The target was a DUF985 domain-containing protein from Spirochaetota, possibly a single domain of it.

Target sequence: MNLKEYAKTFDLLPLEGEGGFFRRVHTFKDGSVIYYALDKEDFSHTHRLMTEEVWFHLDGSPVTIVLIDPEGNEEEHLLDKSNPILVVPGLWWQSARPKEGAALCATVMSPAWNEEEFTLAEEAFVNLHPKTRRLVQ

Starting nanobody, numbered sequentially: DVQLVESGGGLVQPGGSLRLSCAASESISKFSLMAWYRQGPGEQRELVAVIANSGRTLYADSVKGRFTISRDNAKNMVYLLMSNLRPEDTAVYYCNRDPSGPWGQGTQVTVSS

Co-folded model of the target and the binder:
């Protein structure tokens, strides 16, 4: 299933800034759940959130996720059927891109995602981190 | 580039209080997160506190309940109110929006008997 097919099937809209397509499925008192679809061309660009985000692989391509901790160390993770859940700590930088084709994920945040707590990385910052740079170029 | 100037440091006795200030050269309202960091002698710089435009805060475990971060977007200021200070809080304190830098000169806090 390609990205357009995921977007149609799950009624997804473009996610401005970060990239990919999403729909908020539910808002709890203290959290949110979304569908998130991405491909090799339209993916999760390097960003940081104040609170933790849990990724769930639902369908499609394996997704490479590169994290940058507060000390600047990079971690590379593969999100797929064998490793379907990844917790991204708050204030860590994250980037996500499928290896092959389109992928469908869900993400959960607690507290809920808030644009006033979202930061998109500058190009200069990305260029300082080799694994991140290779993923997002 | 934003310039950040830290001030308010000094020598204080254990249990004392200080208020650090960070003056920005441009509007900080465009930065979702502002933070205080510190670096002790021979140590790596570590995160102390973060404040978002939403008003939500996060603190390092070592300072929870003792330190309070705040921001005044109208004055382009970020503050760190430090109370019940300990010798372990001795460090140069920096404010920043991005851990990659650039960093200001910082302000020295020394907690000593």
């Amino acid at each position: 299933m390609n990205l357009k097919e995921y977007a149609k099937t799950f009624d997804l809209l473009p996610l401005e800034g970060e990239g990919g397509f999403f729909r908020r499925v539910h808002t709890f008192k203290d959290g949110s759940v979304i569908y998130y679809a991405l491909d090799k061309e339209d993916f999760s660009h390097t960003h940081r959130l104040m609170t933790e985000e849990v990724w769930f692989h639902l369908d499609g391509s394996p997704v490479t996720i590169v994290l940058i901790d507060p000390e600047g160390n990079e971690e590379e993770h593969l999100l797929d059927k064998s490793n379907p859940i990844l917790v991204v700590p708050g204030l860590w930088w994250q980037s996500a891109r499928p290896k092959e084709g389109a992928a469908l994920c869900a993400t959960v945040m607690s507290p809920a995602w808030n644009e006033e707590e979202f930061t998109l990385a500058e190009e200069a910052f990305v260029n300082l981190h080799p694994k991140t740079r290779r993923l997002v170029q | 580039d934003v310039q950040l100037v830290e001030s308010g440091g000094g020598l204080v006795q254990p249990g004392g209080s200080l208020r650090l200030s960070c003056a920005a050269s441009e509007s900080i309202s465009k930065f979702s997160l502002m933070a205080w960091y510190r670096q002790g002698p021979g140590e790596q710089r570590e995160l102390v506190a973060v404040i978002a435009n939403s008003g939500r805060t996060l603190y390092a475990d070592s300072v929870k309940g003792r330190f309070t971060i705040s921001r005044d977007n109208a004055k382009n200021m970020v503050y760190l109110l430090m109370s019940n200070l300990r010798p372990e809080d001795t460090a140069v304190y920096y404010c920043n929006r991005d851990p990659s830098g650039p960093w200001g000169q910082g302000t020295q806090v020394t907690v000593s008997s």

All structures and binding outcomes here came from computation, and none was measured.

Introduced into the binder, Val50→Ile/Pro99→Leu gave a better predicted affinity. In CDR2, Ile50 kept valine's contacts with the target's Met50 and Leu91. In CDR3, Leu99 rested against target Arg48, which proline had only grazed, and binder Asp98 took over Arg97's backbone hydrogen bond to that arginine. Leucine's longer reach may have helped, though neither mutation was isolated. This became the current lead.

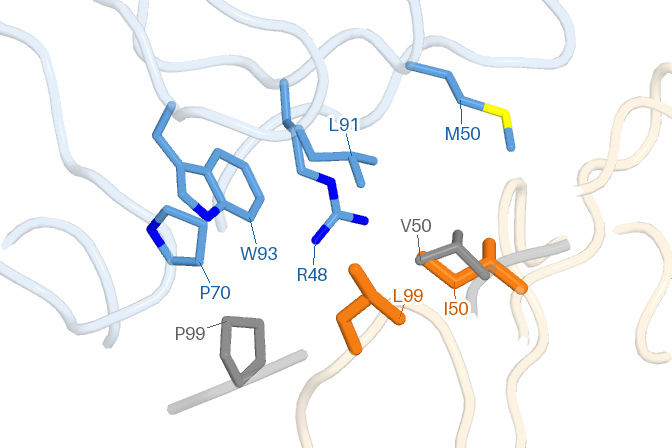
Val50→Ile/Pro99→Leu by target Arg48, Met50 and Leu91, with old side chains gray, new ones orange and target residues blue. In every panel, a dashed line is a polar contact in that particular model; the text counts only contacts that most of the models share.

The binder with Asn53→Ser/Arg56→Gln, both in CDR2, was predicted to underperform the current lead by far. Ser53 hydrogen-bonded to target Glu117, but Gln56 met Trp113 in place of Met50, Pro111 and Glu117, and the pose shifted. Neutral glutamine could not replace arginine's salt bridge to Glu117, a plausible cost.

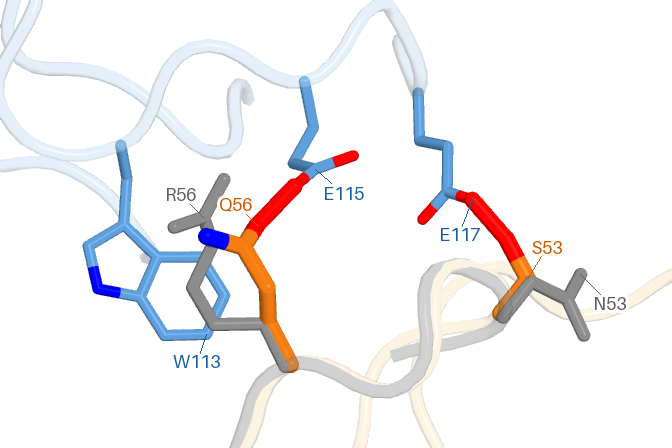
Asn53→Ser/Arg56→Gln by target Trp113, Glu115 and Glu117, with the old binder laid onto the new pose.

For Leu58→Ala/Leu99→Val, the expected effect on affinity was strongly detrimental. The shorter side chains lost target Met50 and Arg48, respectively. The binder moved, breaking its Ser32 hydrogen bond to the target's Phe118 backbone and bringing its Glu46 near the like-charged target Glu71.

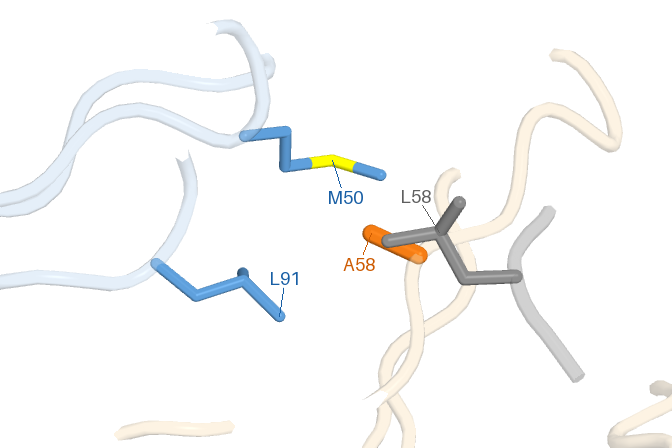
Leu58→Ala by target Met50 and Leu91.

With Leu33→Val/Ser54→Asn, predicted binding deteriorated sharply. Leu33 in CDR1 had only brushed the target, whereas Ser54 in CDR2 had hydrogen-bonded to target Glu117. No reliable pose emerged to show what either replacement did.

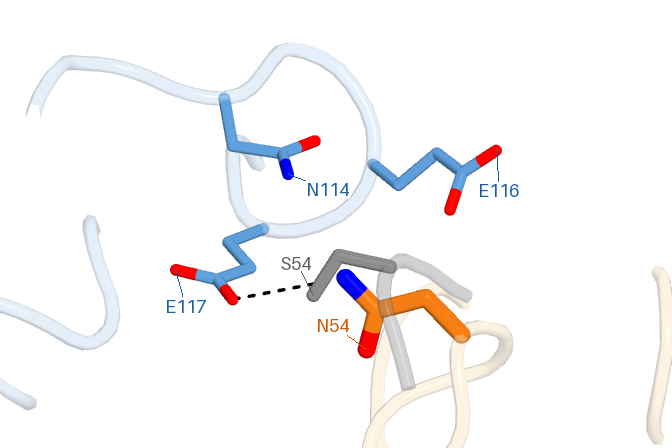
Ser54→Asn by target Asn114, Glu116 and Glu117.

At the same positions, Leu33→Met/Ser54→Gln severely compromised the modelled affinity. The binder again could not be placed with confidence. A longer amide may have suited the space beside target Glu117 poorly, but methionine could also have contributed.

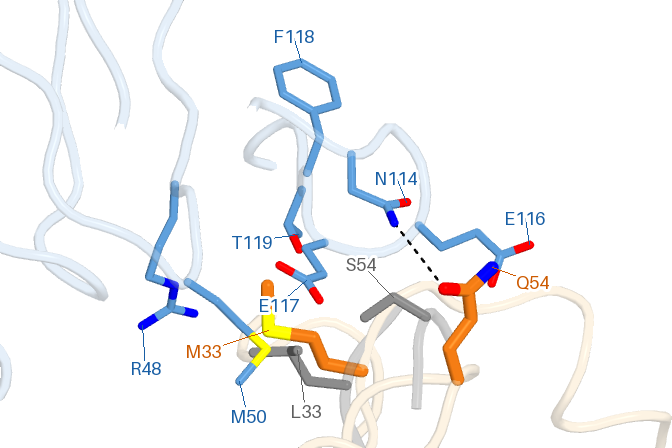
Leu33→Met/Ser54→Gln by target Arg48, Met50, Glu116 and Glu117.

The candidate with Lys30→Ser/Leu58→Gly was predicted to bind less well than the current lead. Position 30 in CDR1 had no consistent target contact either way. Glycine gave up most of leucine's contact with target Met50 and Leu91, and the pose shifted, costing binder Ser32 its bond to the Phe118 backbone. Removing the side chain at 58 seemed the likelier cause.

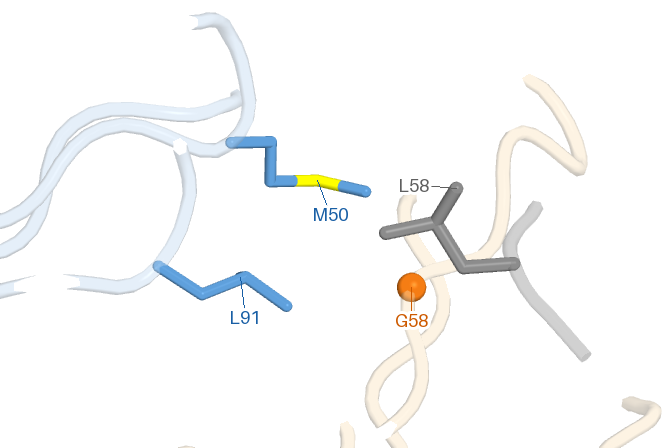
Leu58→Gly by target Met50 and Leu91.

The computed effect of Ser32→Leu/Asp98→His was a large loss of affinity, with no dependable pose. Ser32 in CDR1 had bonded to the target's Phe118 backbone, and Asp98 had bonded through its own backbone to target Arg48. Leucine lacked a hydroxyl and histidine removed a negative charge near that arginine, so either could have been responsible.

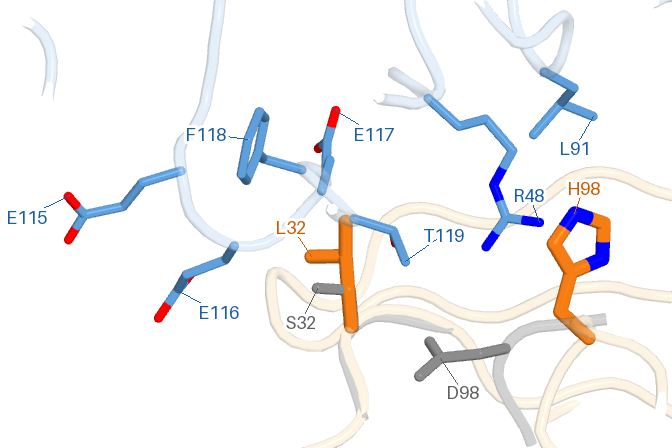
Ser32→Leu/Asp98→His laid onto the earlier pose, by target Arg48, Glu117 and Phe118.

For Asn53→Asp/Leu58→Phe, the takeaway was much weaker predicted binding. The complex was too uncertain to read. Asn53 had lain against target Glu116, where aspartate might be repelled, and a rigid ring might not have fitted leucine's place on Met50 and Leu91.

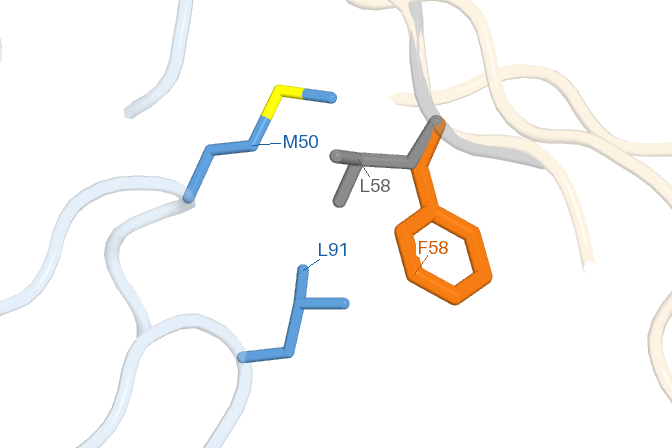
Leu58→Phe laid onto the earlier pose, by target Met50 and Leu91.

Introducing Ser32→Thr/Ser54→Arg left the predicted affinity badly compromised, and no binding mode was resolved. Both serines had touched target Glu117. Threonine kept a hydroxyl and arginine offered a complementary charge, so added bulk was a possible explanation.

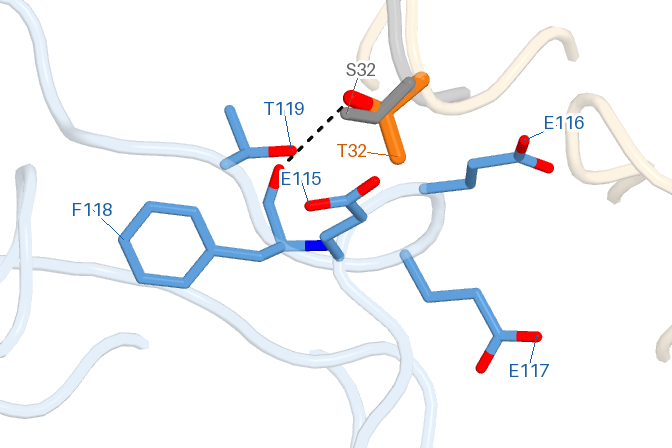
Ser32→Thr by target Glu117, Phe118 and Thr119.

The binder with Ser54→Asn/Leu58→His fell far short of the current lead in the prediction. Asn54 still hydrogen-bonded to target Glu117 and also touched Glu116, while His58 kept Leu91 but lost Met50. With new contacts appearing elsewhere too, the interface did not explain so large a drop.

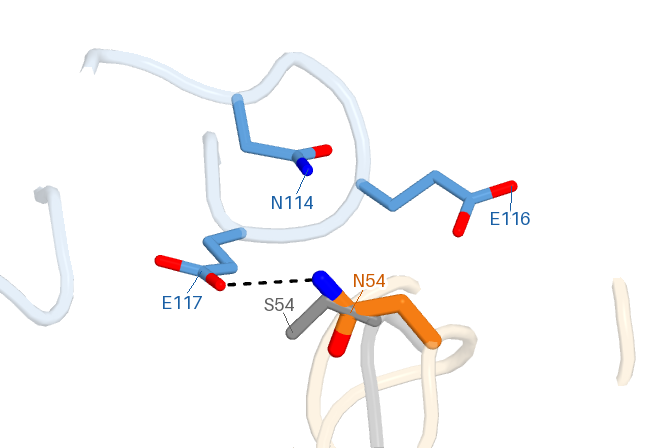
Ser54→Asn by target Asn114, Glu116 and Glu117.

From Ile50→Leu/Leu99→Met, essentially no effect on affinity was expected. Leu50 kept target Met50 but let go of Leu91, and Met99 only skimmed Arg48 and Leu91. These similar hydrophobic side chains appeared tolerable together, and the current lead stayed.

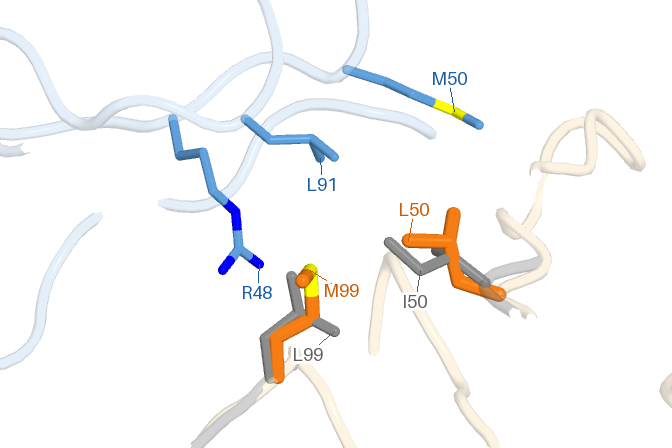
Ile50→Leu/Leu99→Met by target Arg48, Met50 and Leu91.

With Ile50→Leu/Arg97→Val, modelled binding deteriorated greatly. Leu50 touched both target Met50 and Leu91, but Val97 in CDR3 made no lasting contact where arginine had formed a salt bridge with target Glu122. Since the previous candidate had tolerated Leu50, the missing charge pair was the likelier cause.

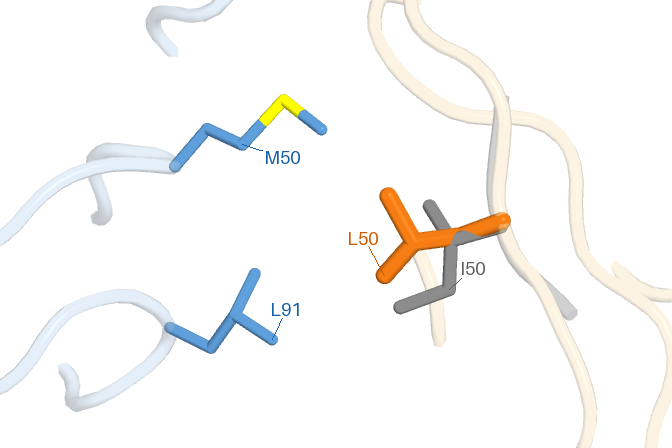
Ile50→Leu by target Met50 and Leu91.

Introduced into the binder, Ile50→Val/Leu58→Asn greatly improved the predicted affinity. Both residues kept target Leu91 and released Met50. Meanwhile binder Ser32 gained hydrogen bonds to target Arg48 and Thr119, and binder Leu33 settled against Arg48. Better seating of CDR1 may explain the gain, although the contacts did not show why this pair allowed it. This became the current lead, with the original valine restored and Leu99 retained.

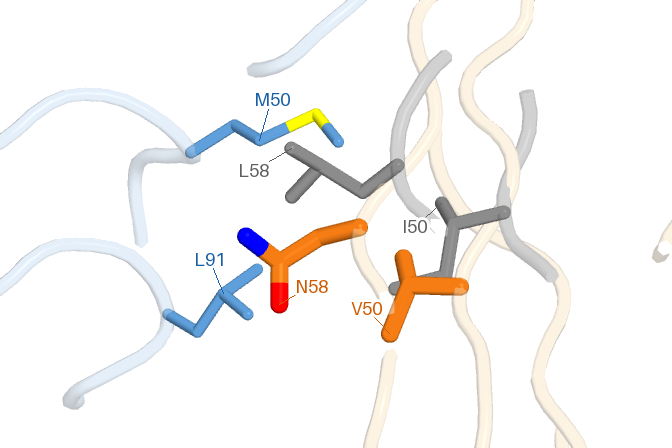
Ile50→Val/Leu58→Asn by target Met50 and Leu91.

The binder with Thr57→Ile/Ser100→Phe was expected to underperform the current lead by a wide margin. Position 57 in CDR2 stayed at the fringe of target Met50. Phe100 in CDR3 added Glu122 to serine's contacts with target Trp93 and Phe125, but binder Asp98 lost its backbone bond to Arg48. The ring may have nudged the loop out of place.

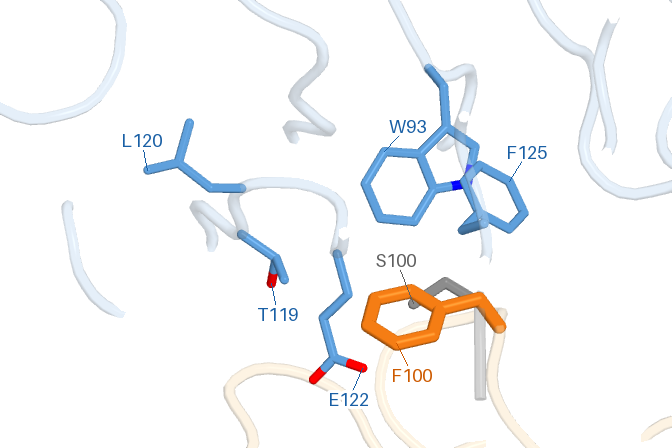
Ser100→Phe by target Trp93, Glu122 and Phe125.

The predicted effect of Ser54→Asp/Arg97→Leu was highly detrimental, and no trustworthy pose remained. Aspartate put a negative charge where serine had bonded to target Glu117, and leucine could not pair with target Glu122. Both mutations probably suited this acidic surface poorly.

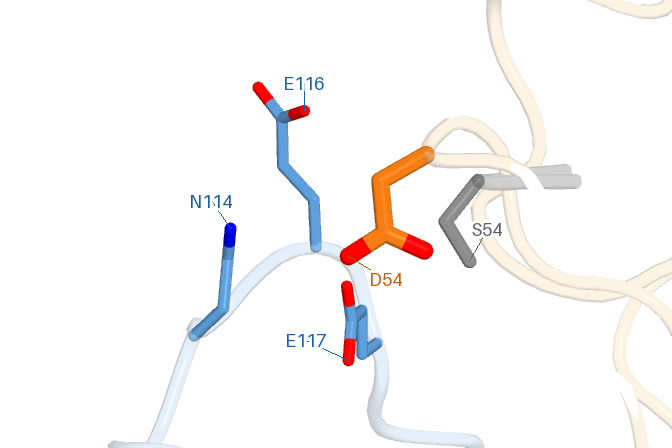
Ser54→Asp by target Asn114, Glu116 and Glu117.

For Ser54→Thr/Arg56→Tyr, computed binding fell steeply, with the binder's placement uncertain. Threonine added a branch beside target Glu117. Arg56 had lain along target Met50 and Pro111, hydrogen-bonded to Thr51 and formed a salt bridge with Glu117, a combination that uncharged tyrosine was unlikely to reproduce.

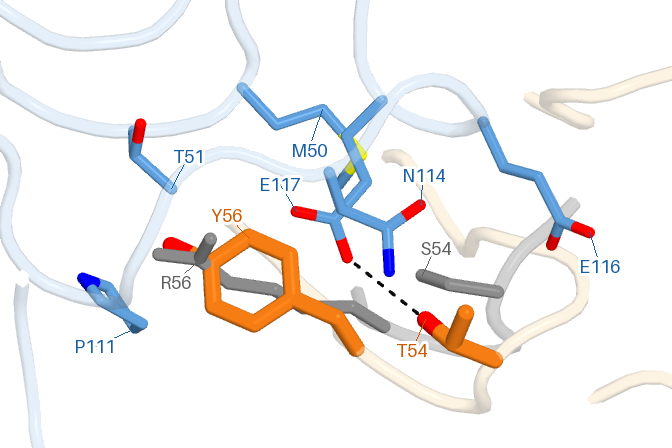
Ser54→Thr/Arg56→Tyr by target Met50, Thr51, Pro111 and Glu117.

The best design was the candidate made with Ile50→Val/Leu58→Asn, which differed from the start only by Leu58→Asn/Pro99→Leu. It had a confidently modelled interface and was predicted to bind far better than the starting nanobody.

Final sequence: DVQLVESGGGLVQPGGSLRLSCAASESISKFSLMAWYRQGPGEQRELVAVIANSGRTNYADSVKGRFTISRDNAKNMVYLLMSNLRPEDTAVYYCNRDLSGPWGQGTQVTVSS

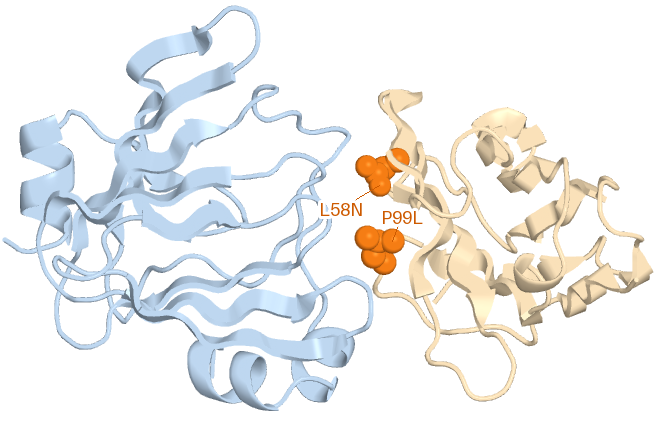
The final complex, with the target pale blue, the binder pale orange and side chains that differ from the start as orange spheres.

For this target, the predictions favored small hydroxyl side chains and arginines facing its acidic loop. Binder Ser32 bonded to target Arg48, Phe118 and Thr119, and Ser54 to Glu117, while binder Arg56 and Arg97 paired with Glu117 and Glu122. Every candidate that replaced one of these fared far worse, though always alongside another mutation.

Around target Leu91 and Arg48, the predictions favored moderate size: Val50, Leu99 and the polar Asn58 in the binder, with Asp98 bonding to Arg48 and Thr119, and a small Ser100 against Trp93 and Phe125. The changes to avoid, as far as paired mutations could show, were removing either arginine, enlarging the interface serines, placing acids beside target Glu116 or Glu117, and giving binder position 58 a ring or little to no side chain.